# An antibody Fv against a DUF2007 domain-containing protein

The starting design is an antibody Fv with a heavy chain (HC) and a light chain (LC): VH: QVQLTESGPGLVAPSQSLSITCTVSGFLVMFWDIHWVRQPPGKGLEWLVVIEYNDDEYYNSALKSRLSISKDNSKSQVFLKMNSLQTDDTAMYYCARGKTMLYWGQGTTLTVSS VL: DIELTQSPATLSVTPGDSVSLSCRASQSVGNHLHWYQQKSHESPRLLIKYTNVKLSGIPSRFSGSGSGTDFTLSINSVETEDFGMYFCQQNYSNVRTFGGGTKLEIK

Its target is a DUF2007 domain-containing protein from Methanomicrobiaceae, possibly just one domain of it: MVIRVHEQKDLIEKVKLVFSNYTDLDIVMGELASLGFLRTGGNPDILALENTELELYIHINIDNNEKILNYEVLTFDDIKKSLE

The predicted pose of the binder on its target:
């Protein structure tokens, strides 16, 4: 549990660096893939990615031209709470 | 830069099979829906097939028995296969990316003639 | 499959005129109706998605409206660059369809 939380925190920081270093959606998606994220879904304006091993989701909000507006990193616990 | 490029045989005899390739660059095909759309000369657009990011496939109902789609993520390619070609399959063939097809290739012409 | 019927087939207009292009669906598509422009010898270009959401860079003279089965693309004060083909497309169904198109041409 403690080691997994540490690895999860480290992955979150790597994700933040990807979005800090790159603004192009397709470059960002490629960098996230190298960190073990796969696309799992999304609404028309949101791309949802998951790293199942470390129990993280990323939601990327995009504009009408598929450019990045913002992102959020969510744990499985965050999603579970939102479902009640 | 997102780019899609179609390539195919150009000229094919009736009753034979078509294989057209969509080669992409600037993005990972595994993350996106890829469609095939055709346009006969002087006519409108006809949607053919999609392979979605999750590998679900949906086909034009009238053509389903003759169509297949596949992809090779490592080669950045999506393939359209169509069997039993007839002269009315003569058209420009496009690939396009996205749920609402924001990015399109330039198209490749297929002529089916004896 | 969901059939989309576009009318009229051809609109002949003078630059400065305002026009409306109709797209009717054989059953409800909610707001999942999209508009494409195609100029001669070019690939289609997405103009409006989900009935009324304009893509960045699309001029303000273009607008979309409608719901369910009846949809309209409006062009206020047509410019010479607007001539070409216009197609509606639905993705409410997993089997997508295009309308037959409306040709906008100079009178």
């Amino acid at each position: 549990m403690v080691i997994r939380v540490h690895e999860q925190k480290d992955l979150i920081e790597k994700v933040k660096l990807v979005f800090s270093n790159y603004t192009d959606l397709d470059i960002v998606m490629g960098e996230l893939a190298s960190l073990g994220f796969l696309r799992t879904g999304g609404n028309p304006d949101i791309l949802a990615l998951e790293n199942t091993e470390l129990e993280l989701y990323i939601h990327i909000n995009i504009d009408n031209n598929e450019k990045i507006l913002n992102y959020e990193v969510l744990t499985f616990d965050d999603i579970k709470k939102s479902l009640e | 830069q997102v780019q899609l490029t179609e390539s195919g045989p150009g000229l094919v005899a009736p009753s034979q099979s078509l294989s057209i390739t969509c080669t992409v660059s600037g993005f990972l095909v595994m993350f996106w829906d890829i469609h095939w759309v055709r346009q006969p000369p002087g006519k409108g657009l006809e949607w053919l097939v999609v392979i979605e990011y999750n590998d679900d496939e949906y086909y034009n109902s009238a053509l389903k028995s003759r169509l297949s789609i596949s992809k090779d993520n490592s080669k950045s390619q999506v393939f359209l296969k169509m069997n039993s070609l007839q002269t009315d399959d003569t058209a420009m063939y496009y690939c396009a990316r996205g749920k609402t097809m924001l990015y399109w290739g330039q198209g490749t012409t297929l002529t089916v003639s004896s | 499959d969901i059939e989309l019927t576009q009318s009229p087939a051809t609109l002949s207009v003078t630059p400065g005129d305002s026009v409306s292009l109709s797209c009717r669906a054989s059953q409800s598509v909610g707001n999942h109706l999209h508009w494409y422009q195609q100029k001669s010898h070019e690939s289609p270009r997405l103009l409006i998605k989900y009935t009324n959401v304009k893509l960045s860079g699309i001029p303000s003279r273009f607008s979309g409206s409608g719901s369910g089965t009846d949809f309209t693309l409006s062009i206020n004060s047509v410019e010479t660059e607007d001539f070409g083909m216009y197609f509606c497309q639905q993705n409410y169904s997993n089997v997508r369809t295009f309308g037959g198109g409306t040709k906008l041409e100079i009178k």

All structures and binding effects here are computed rather than measured. Numbering runs sequentially along each chain, not by an antibody scheme.

HC Phe31 lies against target Met29, Ala33, Leu38 and Arg39, with a backbone hydrogen bond to Arg39. Target Asp26 meets HC Phe27 and hydrogen-bonds to HC Trp32, while HC Arg97 forms salt bridges with target Asp26 and Glu66. The light chain rests on target loop residues Pro44, Asn64 and Asn65. Each variant is built on, and compared with, the best design so far: the incumbent.

1. HC tyrosine 53 to glutamate replaces a ring lying against target Arg39 and Gly41. The predicted effect on binding is strongly negative, and the starting design stays. The variant cannot be placed reliably on the target. A carboxylate might seem a natural partner for arginine, but this strand probably needs a broad packing surface.

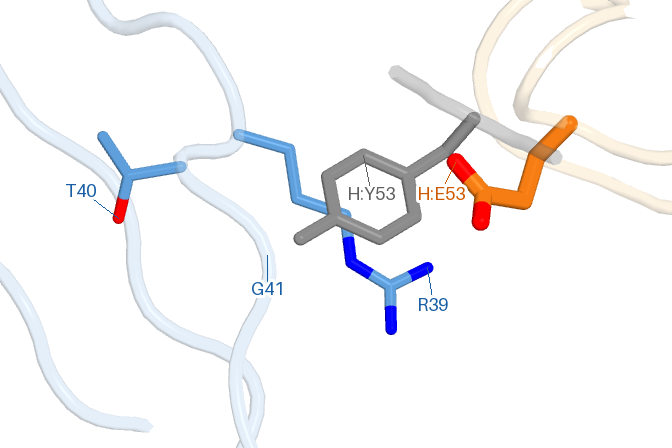
HC tyrosine 53 to glutamate, with the old side chain gray, the new one orange, and target Arg39, Thr40 and Gly41 blue. These views use one predicted model apiece and draw its polar contacts as dashes; a bond that most other predictions lack is treated as absent in the text.

2. HC tyrosine 53 to tryptophan changes the same ring, while LC valine 53 to asparagine alters a contact with target Asn64. With this pair, the Fv is predicted to bind more tightly, and both are carried forward. The tryptophan spans target Arg39, Thr40 and Gly41, whereas the asparagine only grazes Asn64. The larger ring plausibly covers the strand better, though neither substitution is tested alone.

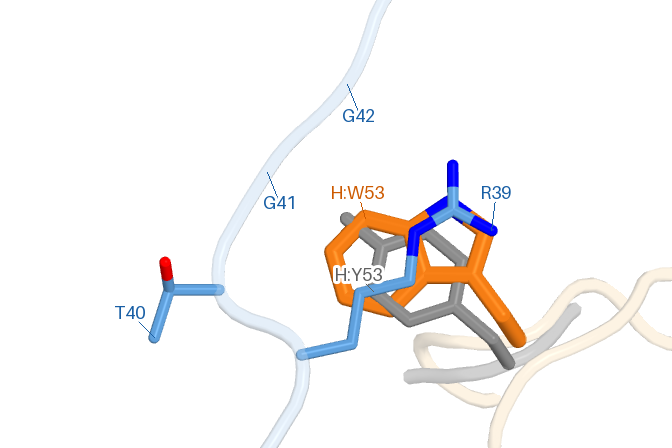
HC tyrosine 53 to tryptophan beside target Arg39, Thr40, Gly41 and Gly42.

3. LC asparagine 91 to aspartate changes a CDR-L3 residue with no lasting target contact. This variant is a keeper, modelled to bind better, and becomes the incumbent. The aspartate also stays clear of the target, so contacts do not explain the gain.

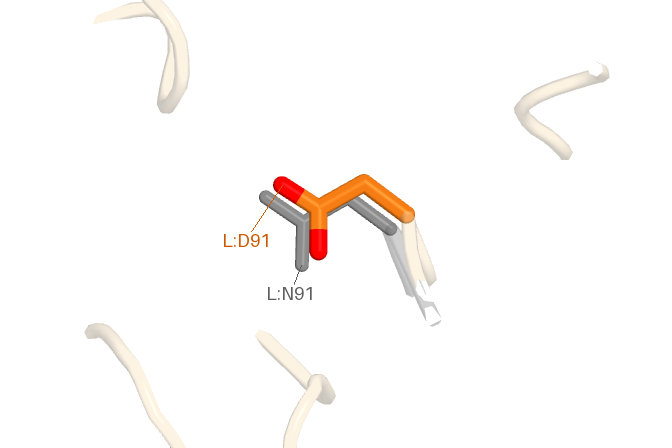
LC asparagine 91 to aspartate, with no target residue close enough to draw.

4. HC phenylalanine 27 to tyrosine comes with LC serine 56 to arginine. The phenylalanine touches target Asp26, and the serine makes a backbone hydrogen bond to target Asn65. Predicted binding moves sharply downward, so neither is kept. No dependable bound arrangement emerges. The added hydroxyl or the long, charged arginine could be responsible.

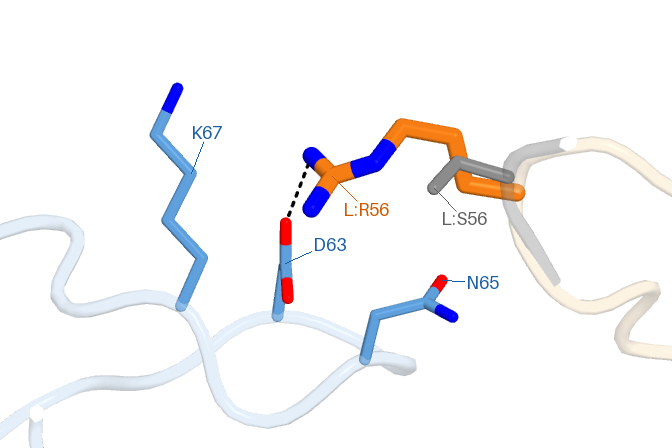
LC serine 56 to arginine near target Asp63, Asn65 and Lys67.

5. LC tyrosine 92 to glutamate and LC asparagine 94 to aspartate replace residues that make no consistent target contact. The computed effect on binding is about neutral, and the incumbent stands. Neither acid engages the target, which probably explains the indifference.

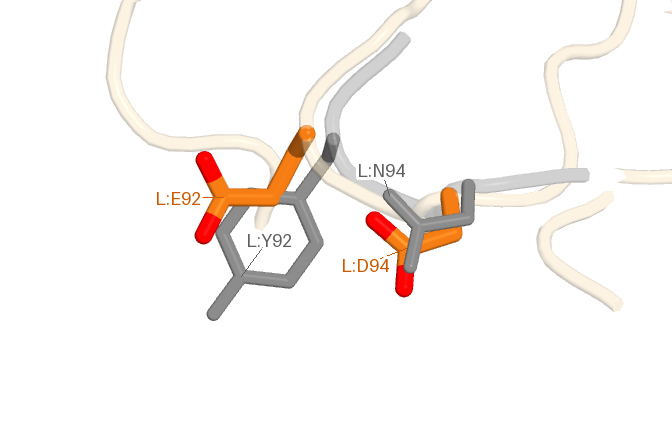
LC tyrosine 92 to glutamate and asparagine 94 to aspartate, with no target residue in drawing range.

6. LC asparagine 52 to serine changes a residue off the contact surface, and LC serine 56 to glycine changes the one bonded to target Asn65. With these, the Fv is expected to bind much like the incumbent, which stays. Glycine preserves the backbone hydrogen bond, suggesting that the serine side chain is dispensable.

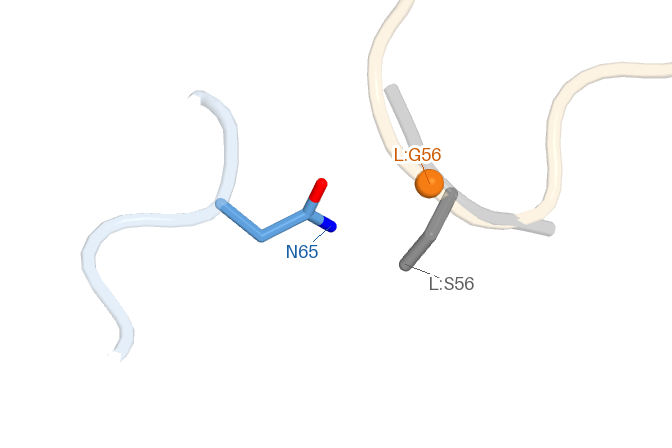
LC serine 56 to glycine beside target Asn65.

7. This variant combines HC leucine 28 to proline, HC glycine 98 to alanine and LC tyrosine 50 to valine. On the target, the leucine brushes Met29, Gly30 and Ala33, the glycine grazes Glu66, and the tyrosine rests on Pro44. It is one to drop, predicted to bind far worse. Its placement is uncertain. Proline and alanine may restrict their loops, and valine may lose the ring's packing, but these causes cannot be separated.

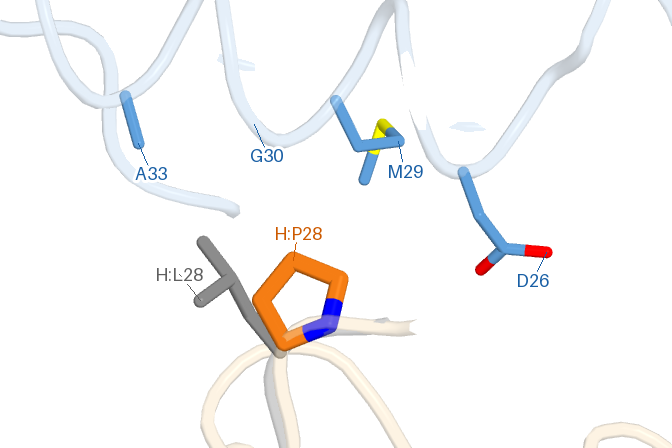
HC leucine 28 to proline near target Asp26, Met29, Gly30 and Ala33.

8. HC phenylalanine 31 to tyrosine adds a hydroxyl to a ring now nestled among target Met29, Ala33, Leu38, Arg39 and Leu49. The direction of predicted binding is downward, and phenylalanine stays. Tyrosine retains those contacts and adds a hydrogen bond to the backbone of target Phe37. Burying a hydroxyl in this largely nonpolar pocket probably costs more than the bond repays.

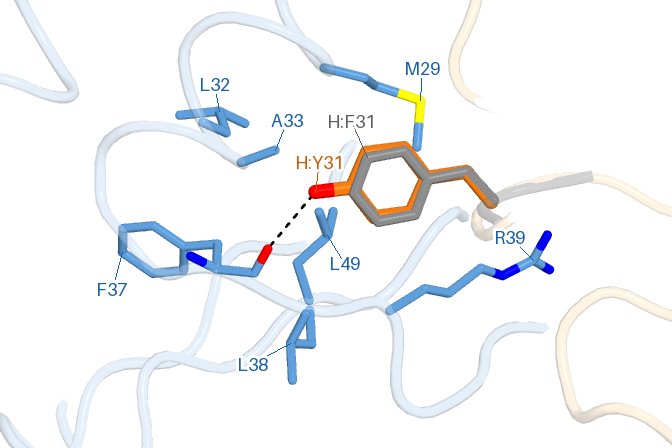
HC phenylalanine 31 to tyrosine among target Met29, Ala33, Phe37, Leu38, Arg39 and Leu49.

9. LC lysine 54 to arginine, LC serine 56 to glycine and LC arginine 96 to asparagine come together. The lysine grazes target Asn64, the serine bonds to target Asn65, and the old arginine has no regular target partner. The modelled effect on binding is positive, and all three enter the incumbent. Contacts are essentially unchanged and leave the gain unexplained. The glycine belonged to a neutral pair in variant 6, which hints at the other substitutions without isolating either.

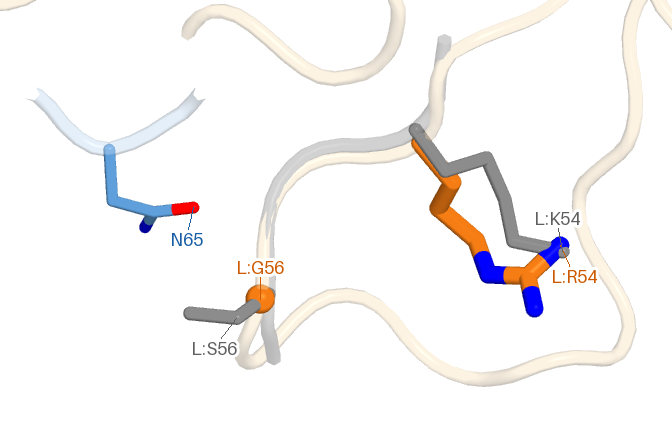
LC serine 56 to glycine and lysine 54 to arginine, with target Asn65.

10. HC leucine 102 to tyrosine replaces a CDR-H3 side chain fitted against target Asn65 and Glu66. With this substitution, the Fv is predicted to bind far more loosely, so leucine remains. Tyrosine hydrogen-bonds to target Asn65 but gives up the leucine's packing, which appears to matter more.

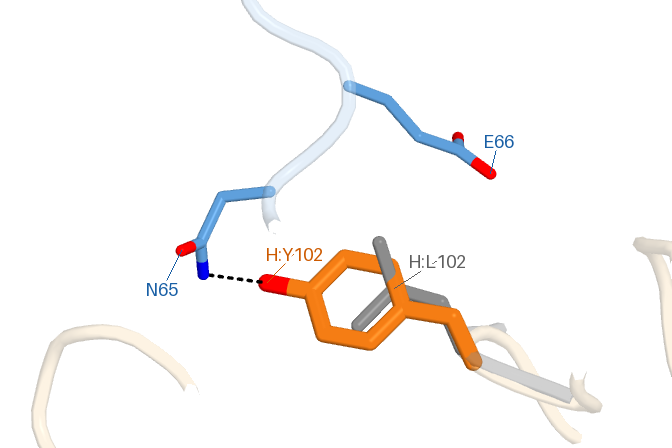
HC leucine 102 to tyrosine beside target Asn65 and Glu66.

11. HC leucine 102 to phenylalanine puts a ring without a hydroxyl at the same site. This variant is dropped, with much worse computed binding. Phenylalanine touches target Asn65 but loses Glu66. Since both rings fare badly, the likely problem is their size or flat shape.

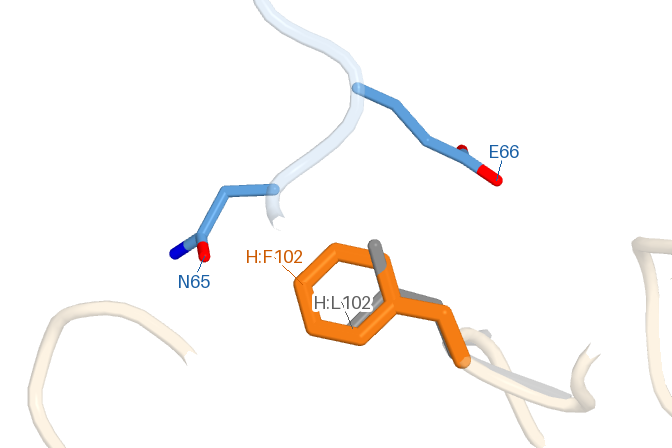
HC leucine 102 to phenylalanine beside target Asn65 and Glu66.

12. HC glycine 26 to alanine joins LC lysine 49 to glutamine and LC leucine 55 to phenylalanine. On the target, the glycine skims Asp26, the lysine lies against Asn64 and hydrogen-bonds to its backbone, and the leucine contacts Asn65. Predicted binding heads steeply downward, and none is retained. There is no trustworthy complex to inspect. A disturbed grip on that asparagine pair is plausible, but no single substitution can be blamed.

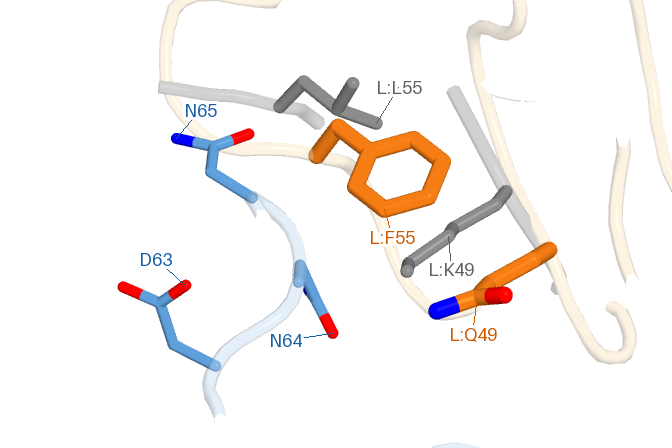
LC leucine 55 to phenylalanine and lysine 49 to glutamine near target Asp63, Asn64 and Asn65.

13. LC lysine 49 to asparagine changes only the framework residue bonded to the backbone of target Asn64. The expected effect on binding is negative, so lysine stays. Asparagine loses the hydrogen bond and scarcely reaches the target, suggesting that lysine's length and charged tip are useful here.

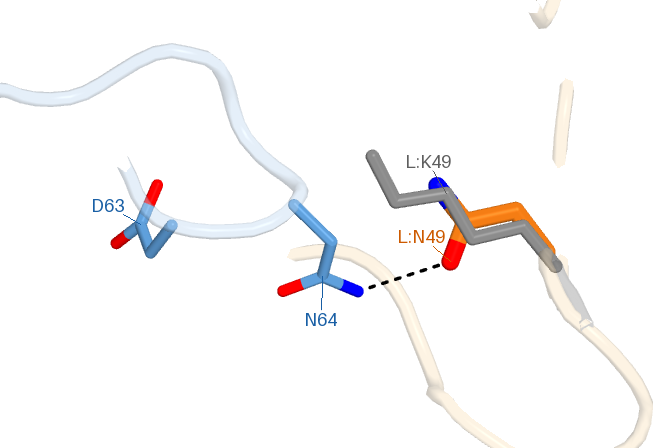
LC lysine 49 to asparagine near target Asp63 and Asn64.

14. HC glycine 26 to aspartate and LC arginine 54 to tyrosine alter residues that lightly touch target Asp26 and Asn64, respectively. With this pair, the Fv is modelled to bind about as well as the incumbent, and neither is adopted. The aspartate remains peripheral, while the tyrosine gains a backbone hydrogen bond to target Asn64. Both positions seem tolerant, unless opposing effects cancel.

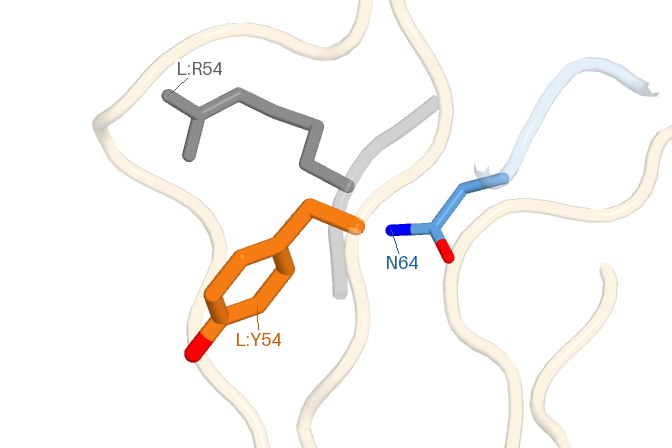
LC arginine 54 to tyrosine beside target Asn64.

15. HC tyrosine 103 to histidine replaces a ring that skims target Asn65, Glu66 and Lys67. This variant brings no clear gain or loss in predicted binding, and the incumbent holds. Histidine hydrogen-bonds to target Glu66, perhaps merely replacing an equally good bond to water.

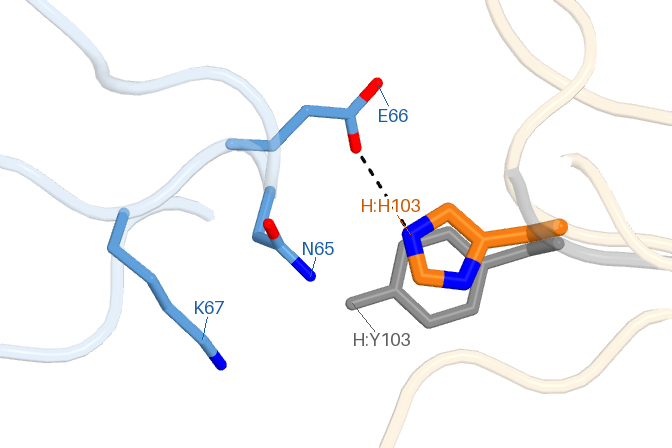
HC tyrosine 103 to histidine near target Asn65, Glu66 and Lys67.

The best design overall is variant 9, predicted to bind far better than the start. Its HC carries tyrosine 53 to tryptophan. Its LC carries valine 53 to asparagine, lysine 54 to arginine, serine 56 to glycine, asparagine 91 to aspartate and arginine 96 to asparagine. Its interface is modelled with confidence.

Final sequence: VH: QVQLTESGPGLVAPSQSLSITCTVSGFLVMFWDIHWVRQPPGKGLEWLVVIEWNDDEYYNSALKSRLSISKDNSKSQVFLKMNSLQTDDTAMYYCARGKTMLYWGQGTTLTVSS VL: DIELTQSPATLSVTPGDSVSLSCRASQSVGNHLHWYQQKSHESPRLLIKYTNNRLGGIPSRFSGSGSGTDFTLSINSVETEDFGMYFCQQDYSNVNTFGGGTKLEIK

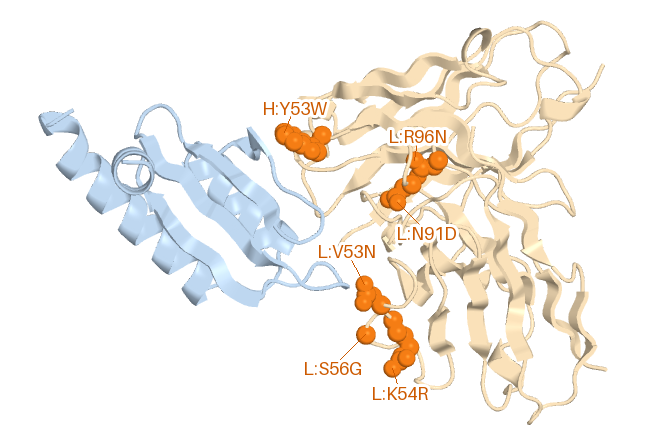
The final complex, with the target pale blue, the binder pale orange and side chains that differ from the start as orange spheres.

Against this target, the predictions favor a broad aromatic at HC 53 over the target's Arg39 to Gly41 strand, and a nonpolar phenylalanine at HC 31 between helix and strand. For the target's Asn64 to Glu66 loop, they favor leucine at HC 102 and a long hydrogen-bond donor, lysine, at LC 49, while glycine suffices for the backbone bond at LC 56. HC Trp32 and Arg97 engage the target's acidic Asp26 and Glu66 but are never varied. HC Phe27, LC Tyr50 and LC Leu55 supply packing that seems worth preserving, although they are changed only in combinations.

The predictions disfavor glutamate at HC 53, tyrosine at HC 31, aromatic rings at HC 102 and a short amide at LC 49. At these sites, a side chain that fits appears to count for more than an extra hydrogen bond.